Q: What is the target, and where is its site?

A: It is the quinol monooxygenase YgiN from Rhodobacterales. The site spans several strands and the helices beside them.

Q: The target sequence is: MLIVTGIVEVNPDNLGPARAAAIKMMEETRKEAGCQVYEFSQLVEAPHRFRVYEEWDDAAALQAHGQTAHMAAFREALEDIGVISRAIEAIESGARKPL

The starting minibinder, 94 residues long, is: NSPTSPFTKLFAAAIWTDLIFDKAYIPIEERLNRIVDLRNEHPEELGEDEFEELLLEILEEILEKAEERGESEDYLRNVRRYIRELREEIRRKR

Co-folded model of the target and the binder:
């Protein structure tokens, strides 16, 4: 199972559009086969910094995610919103146990 | 039909997730998608070692473009780290 997480920093003048784009992206991505979790959260100390947290069954599911129409739309929205910086990583998870 | 190693899959996934945030990288993303599709669908035509070399070329392309665009030093450092890590993996496997 793959975990994808990181911080995307957007133009702080465009938070409304950024939240709208993130909501639509979450709604569509959650319908994809192999998507277990897809979430955007704003940092409480810096609301223009969004943490993405994703869980994917495997790399094939993640690759298919990138070829979706909603991904193309999200990318266009991000160009208009403005991305200042990004730092995203993928993590291969071991066994999981609830606490 | 030889599966791609977990390390190489993780690397491709990390590279790909970074590219999706900026449409300036769409041509590079399209190339990455083509080599990943080829590796997955026709592994007899593109072996693991060849796939890793193509991923390295993709990373070097990303770095060149990122430098031209004046991306942040944090971003450039991260791309350089990926290049270093993949080169080490390739040498280890030879």
């Amino acid at each position: 199972m793959l975990i994808v997480t990181g911080i995307v920093e957007v133009n702080p003048d465009n938070l409304g559009p950024a939240r709208a784009a993130a909501i639509k992206m979450m709604e569509e991505t959650r319908k994809e086969a192999g998507c277990q979790v897809y979430e955007f959260s704003q940092l409480v100390e810096a609301p223009h910094r969004f943490r993405v947290y994703e869980e994917w069954d495997d790399a094939a599911a993640l690759q298919a995610h990138g070829q979706t129409a909603h991904m193309a739309a999200f990318r266009e929205a991000l160009e208009d919103i403005g991305v200042i910086s990004r730092a995203i990583e993928a993590i291969e998870s071991g066994a999981r146990k609830p606490l | 039909n030889s599966p791609t190693s977990p390390f190489t899959k993780l690397f491709a996934a990390a590279i790909w997730t970074d590219l999706i945030f900026d449409k300036a990288y769409i041509p590079i993303e399209e190339r990455l998608n083509r080599i990943v599709d080829l590796r997955n669908e026709h592994p007899e035509e593109l072996g693991e070692d060849e796939f890793e070399e193509l991923l390295l070329e993709i990373l070097e392309e990303i770095l060149e473009k990122a430098e031209e665009r004046g991306e942040s030093e944090d971003y450039l450092r991260n791309v350089r780290r990926y290049i270093r890590e993949l080169r080490e993996e390739i040498r280890r496997k030879r």

What are its variants judged on?

A: All structures and binding outcomes here are computed, not measured. Each variant is built on the baseline, the best design so far, and compared with it.

Q: What's the likely effect of T17A?

A: Likely a large loss in binding. Thr17, in the binder's first helix, rests against target Val4. With alanine there is no reliable bound structure, so the loss of that packing is only a possible cause.

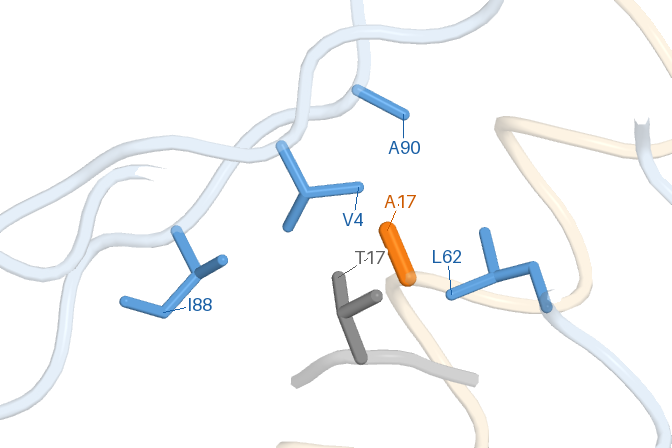
T17A near target Val4, Leu62, Ile88 and Ala90, with the old side chain gray, the new one orange and target residues blue. These views use one predicted model apiece and draw its polar contacts as dashes; only those that persist from model to model count as bonds in the text.

Q: Judge the D18L variant: does binding drop?

A: No, predicted binding climbs sharply, making this the baseline. In the first helix, Leu18 gives up aspartate's salt bridge to target Arg86 but keeps the backbone hydrogen bond. Binder Thr17 gains a hydrogen bond to the backbone of target Ile88, so the helix may sit better against that strand.

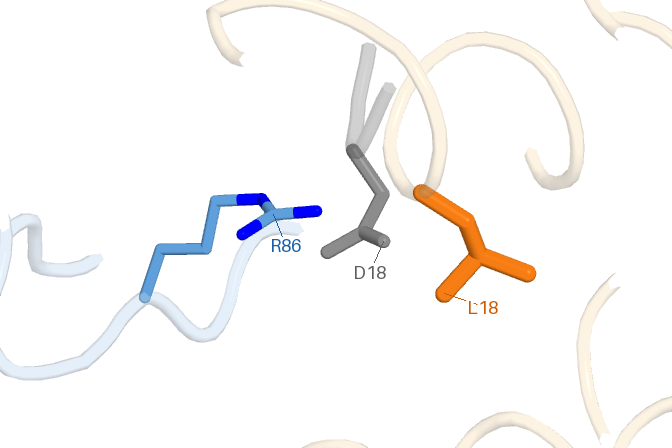
D18L beside target Arg86.

Q: How do L10I and N78D together change binding?

A: They leave predicted binding about as is, and the baseline stays. Leu10, in the first helix, touches target Ala90, Ile91 and Glu92, while isoleucine reaches only Glu92. In the fourth helix, Asp78 loses asparagine's faint contact with target Ala87. A backbone hydrogen bond from binder Ile20 to target Arg75 may compensate.

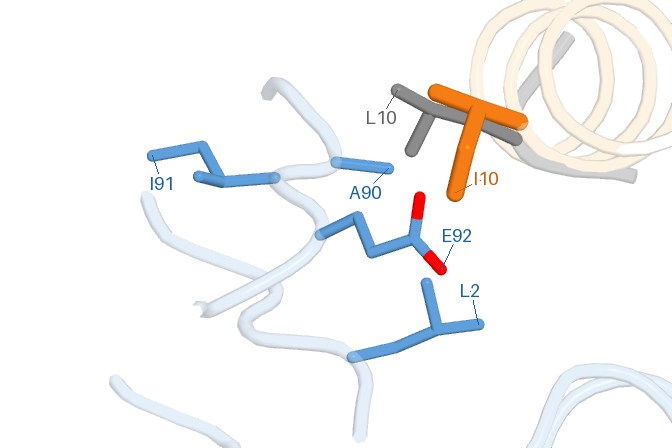
L10I with target Leu2, Ala90, Ile91 and Glu92.

Q: Is binding enhanced by E29R with V36A?

A: No, it is predicted to be greatly diminished, with no dependable placement of the binder. In the second helix, Glu29 pairs with target Arg75 and Val36 grazes target Gln63. An arginine facing Arg75 could repel it, but the two swaps aren't separated.

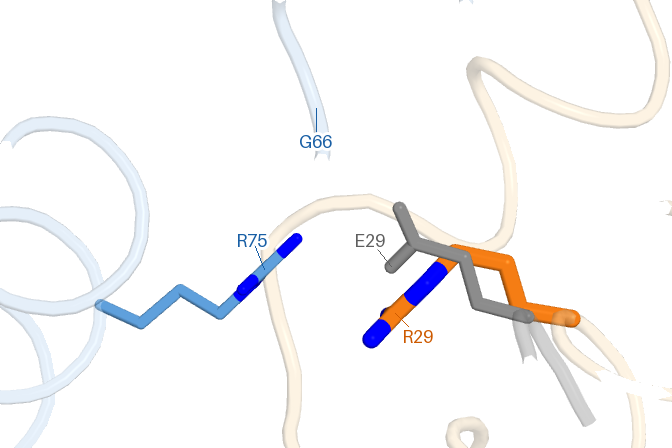
E29R with target Gly66 and Arg75.

Q: Would you keep E71L or drop it?

A: Drop it; predicted binding suffers badly. Glu71, on a binder loop, forms a salt bridge with target Arg86. Leucine has no charge to offer and makes no lasting contact, which suggests that the bridge matters.

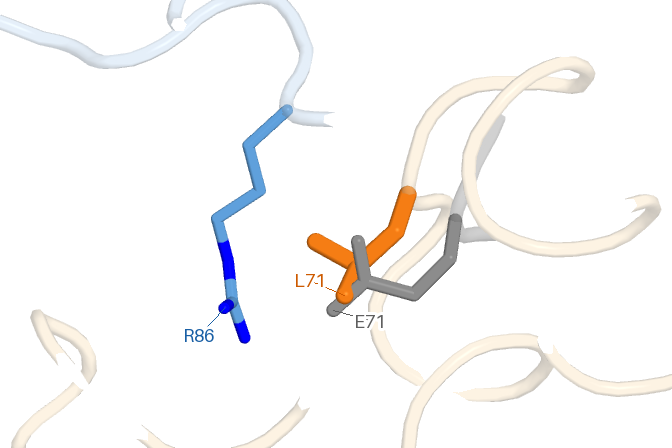
E71L beside target Arg86.

Q: What's the likely effect of L18P?

A: Likely a large loss. The backbone hydrogen bond from binder Leu18 to target Arg86 disappears, and proline only brushes Arg86 and Ile88. Proline lacks an amide hydrogen and may distort the first helix, which would fit binder Leu10 also leaving target Ala90 and Ile91.

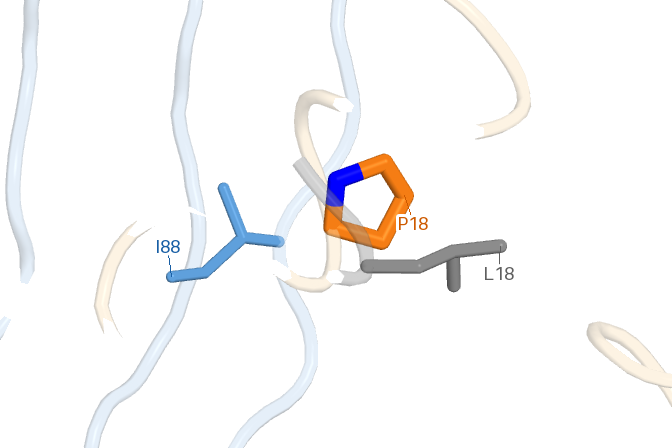
L18P beside target Ile88.

Q: Judge I26V: does binding drop?

A: No, it holds about steady in the prediction, and the baseline is unchanged. Either side chain, in the second helix, leans on target Arg75, so isoleucine's extra carbon seems dispensable.

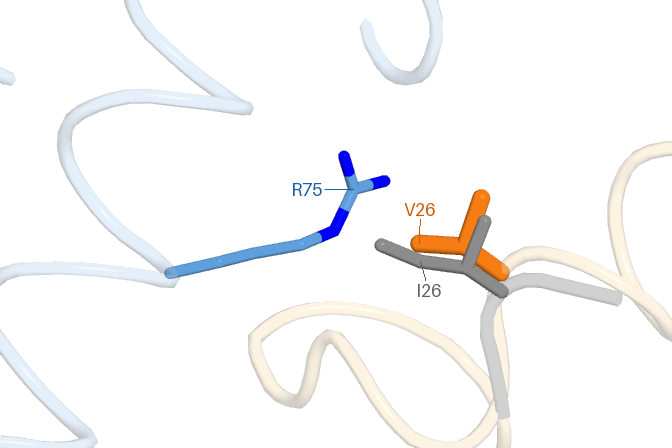
I26V beside target Arg75.

Q: Explain briefly how F21M changes binding.

A: It leaves modelled binding much the same, so the binder keeps Phe21. This loop residue nestles among target Val8, Met71, Phe74, Leu78 and Ile88. Methionine retains Val8, Leu78 and Ile88, so a flexible hydrophobic chain can apparently stand in for the ring.

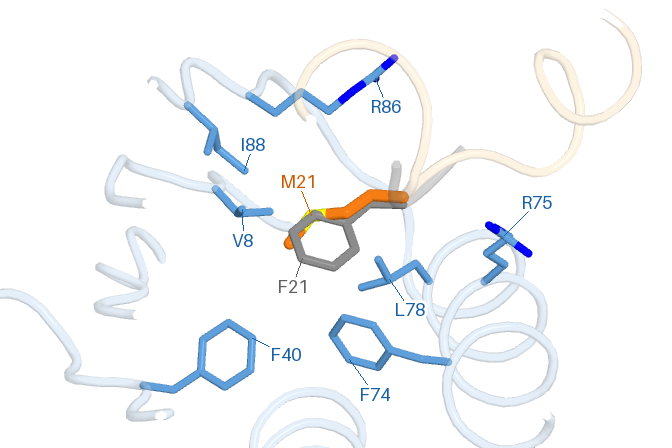
F21M among target residues including Val8, Phe74, Leu78 and Ile88.

Q: Is binding enhanced by E71V?

A: No, predicted binding is diminished. Like leucine, valine costs the binder loop its salt bridge to target Arg86. New contacts by binder Trp16 and Ile20 apparently don't cover this and other losses.

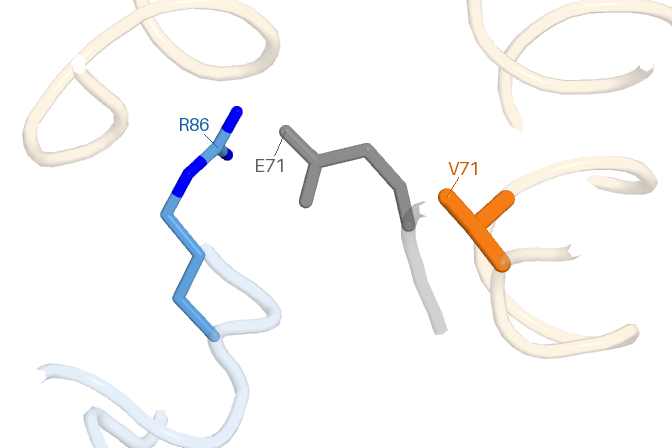
E71V beside target Arg86.

Q: Would you keep L10R with Y75V?

A: Drop it; computed binding suffers. Binder Arg10 touches target Glu92 but loses leucine's hold on Ala90 and Ile91. In the fourth helix, Val75 still meets target Arg86, as tyrosine does. Ile10 sheds the same contacts in a neutral variant, so they alone don't explain the decline.

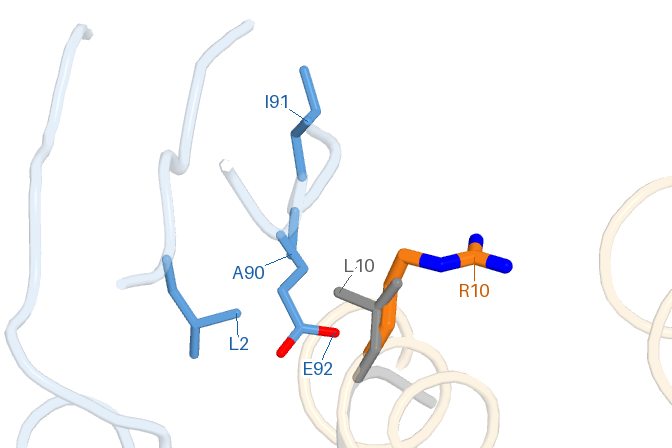
L10R with target Leu2, Ala90, Ile91 and Glu92.

Q: What's the likely effect of D37I with Y82H?

A: Likely a large loss. Asp37, in the second helix, hydrogen-bonds to target Gln63, which isoleucine's side chain cannot do. In the fourth helix, His82 loses tyrosine's light touch on target Ile88 and Glu89. The missing hydrogen bond is a plausible cause, though either swap could contribute.

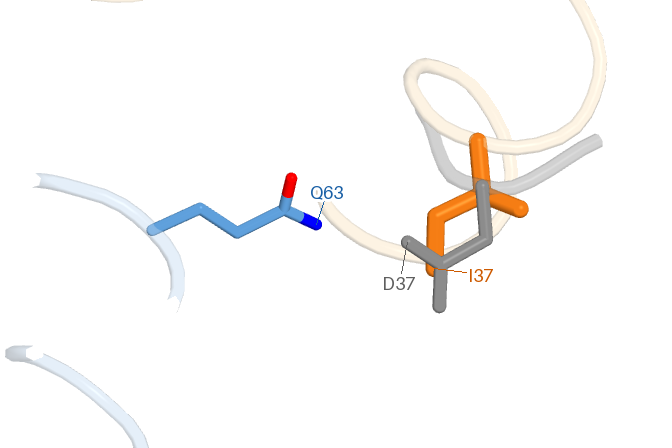
D37I beside target Gln63.

Q: Judge K9T with T17A: does binding drop?

A: No, predicted binding climbs, and both swaps join the baseline. In the first helix, Thr9 grazes target Ala59, whereas Lys9 has no stable contact. Binder Ala17 keeps target Ile88 and Glu89 but loses Val4, Ala90 and threonine's hydrogen bond. These contacts don't explain the gain. Since T17A alone fares badly in the starting design, its effect seems to depend on K9T, D18L or both.

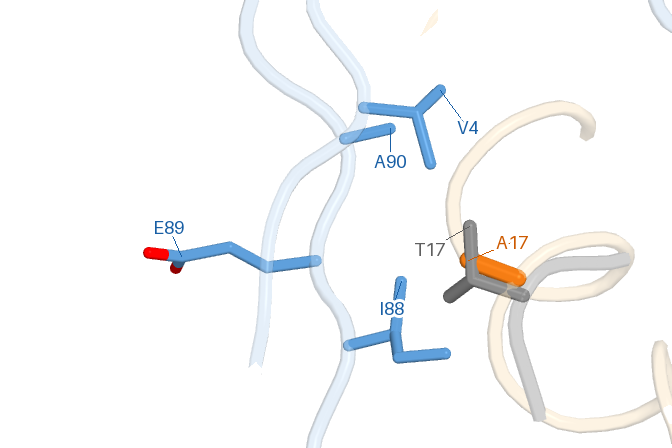
T17A with target Val4, Ile88, Glu89 and Ala90.

Q: How do L10N and E71Q change binding?

A: They severely erode predicted binding, leaving no trustworthy bound structure. Asparagine puts a polar group where leucine lies along target Ala90, Ile91 and Glu92, and glutamine removes the charge that pairs with target Arg86. Either could be responsible.

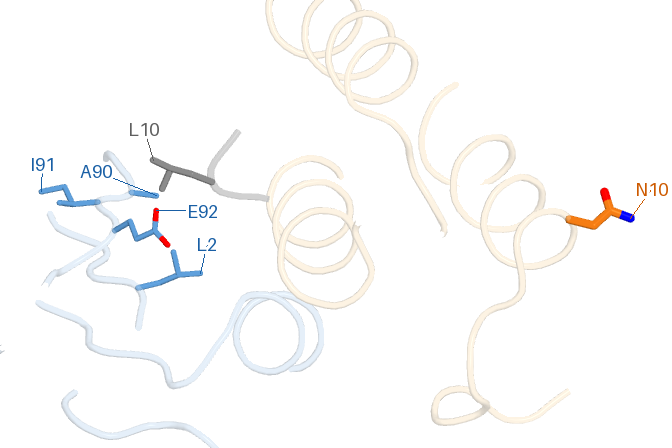
L10N, overlaid on the earlier design's pose, with target Leu2, Ala90, Ile91 and Glu92.

Q: Is binding enhanced by D37E?

A: No, it is diminished in the prediction. Glutamate keeps the charge but is one carbon longer, and the hydrogen bond to target Gln63 disappears. Aspartate's reach seems to suit this spot, with charge alone insufficient.

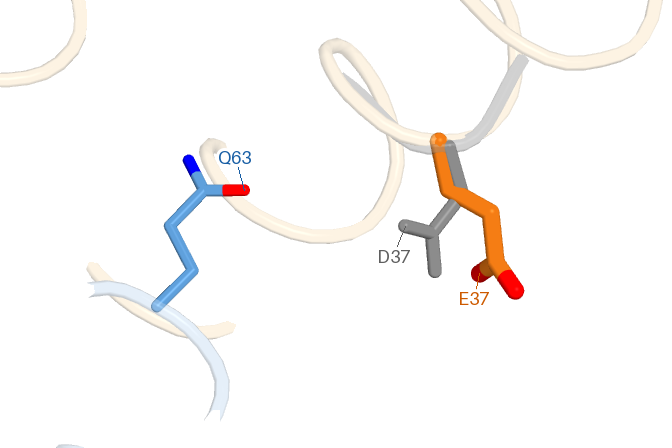
D37E beside target Gln63.

Q: Would you keep I20M or drop it?

A: Keep it as the baseline; predicted binding improves greatly. Ile20, on a binder loop, only skims target Glu54, Met71 and Arg75. Methionine settles against target Val4 and Ile88 and makes a backbone hydrogen bond to Arg86, while binder Phe21 gains target Phe40. The longer, unbranched chain probably reaches the hydrophobic strand surface more easily.

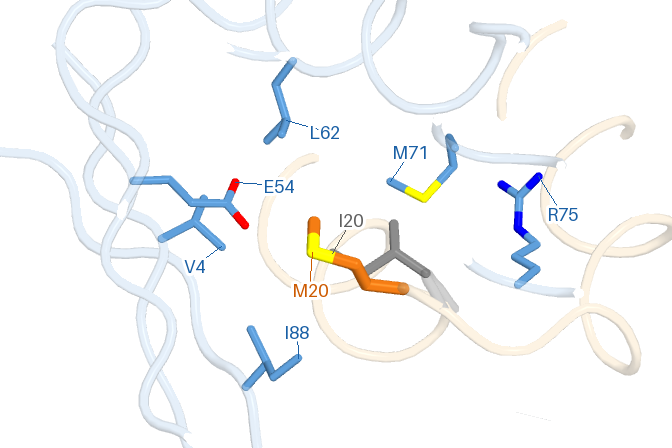
I20M among target residues including Val4, Glu54, Met71, Arg75 and Ile88.

Q: What's the likely effect of F11M with I26V?

A: Likely a gain, and both swaps are carried forward. Position 11, in the first helix, has no persistent target contact before or after, and binder Val26 still rests on target Arg75. Binder Phe21 now also reaches target Val52. I26V alone is neutral on an earlier baseline, hinting at an indirect effect of F11M, but no variant isolates it.

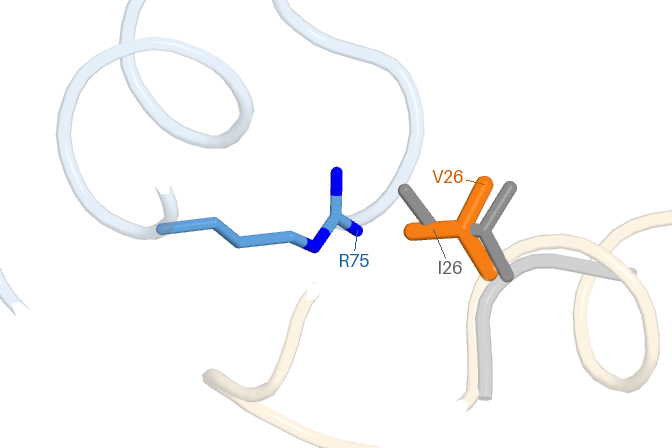
I26V beside target Arg75.

Q: Judge W16L: does binding drop?

A: Yes, modelled binding drops. Trp16, in the first helix, spreads across target Ala59, Leu62 and Gln63, while leucine reaches only Gln63. Binder Leu10 and Ala17 lose contacts too, so the broad ring may help seat the whole helix.

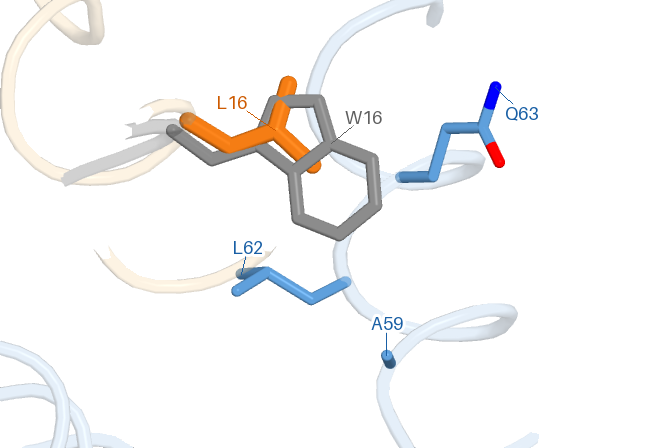
W16L with target Ala59, Leu62 and Gln63.

Q: Explain how A17I with E71Y changes binding.

A: The pair heavily erodes predicted binding. Binder Ile17 adds target Val4, Leu62 and Ala90, but binder Met20 loses Val4, and binder Leu18 its hydrogen bond to target Arg86, which suggests crowding. Binder Tyr71 touches and hydrogen-bonds to Arg86 without supplying glutamate's salt bridge. Both swaps may contribute.

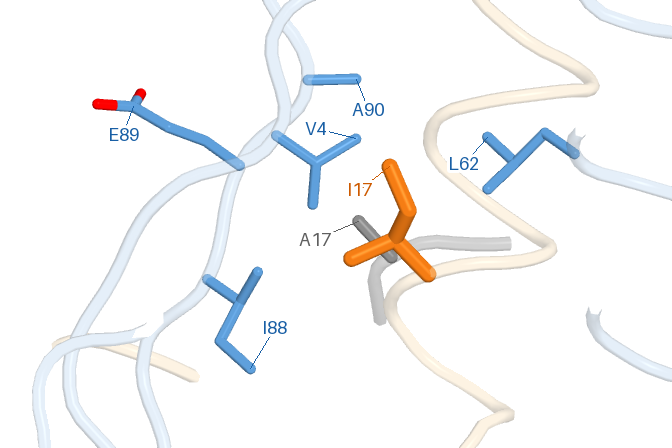
A17I with target Val4, Leu62, Ile88, Glu89 and Ala90.

Q: Is binding enhanced by E29D with N33L?

A: No, it is expected to be greatly diminished. In the second helix, Asp29 keeps the salt bridge to target Arg75, and Leu33 keeps target Gln63 while adding Gln67. Those contacts don't explain the loss. Elsewhere, binder Ala13, Trp16 and Phe21 lose target Leu2, Ala59 and Val52 respectively, so the binder may have shifted.

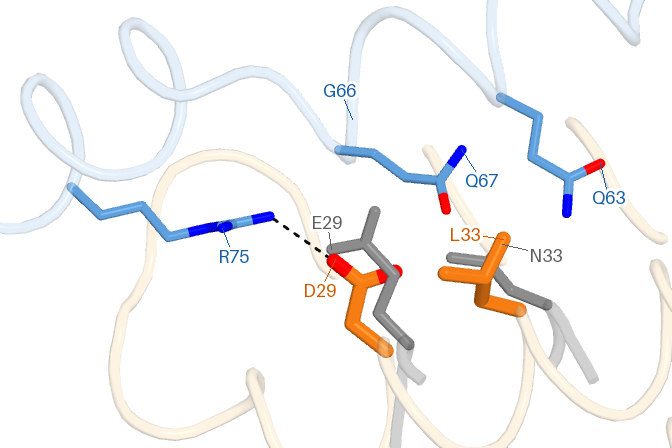
N33L and E29D with target Gln63, Gly66, Gln67 and Arg75.

Q: Which design comes out best?

A: The one carrying K9T, F11M, T17A, D18L, I20M and I26V, which is predicted to bind far better than the start, with a confidently modelled interface.

Its sequence is: NSPTSPFTTLMAAAIWALLMFDKAYVPIEERLNRIVDLRNEHPEELGEDEFEELLLEILEEILEKAEERGESEDYLRNVRRYIRELREEIRRKR

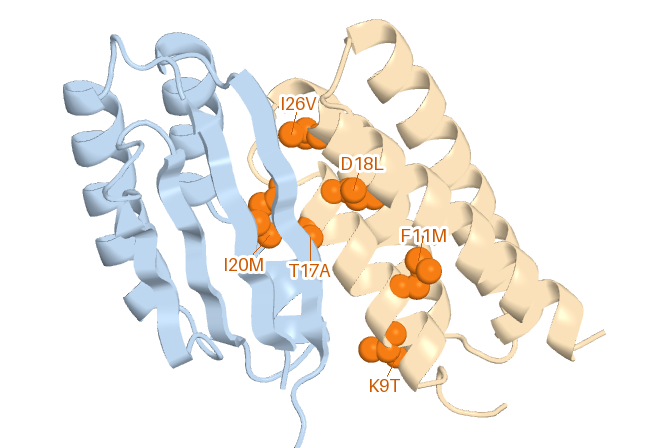
The final complex, with the target pale blue, the binder pale orange and side chains that differ from the start as orange spheres.

Q: What does this target want from a binder?

A: The predictions favor a hydrophobic center. Binder Met20 lies on target Val4 and Ile88, and binder Phe21 fills the pocket around target Val8, Phe74 and Leu78, where methionine is also tolerated. In the first helix, they favor a broad Trp16 against target Ala59, Leu62 and Gln63, Leu10 along target Ala90 to Glu92, and Leu18 with its backbone bond to target Arg86. Small alanine at binder position 17 suits the final design, though that depends on context.

Around this center, they favor binder Glu71 pairing with target Arg86 and a short Asp37 hydrogen-bonding to target Gln63. Target Arg75 is met by binder Glu29 and by valine or isoleucine at 26.

They argue against proline at binder position 18, an uncharged residue at 71, a longer acid at 37 and leucine at 16. Polar residues at 10, bulk at 17 and changes at 29 also look risky, although that evidence comes only from paired swaps.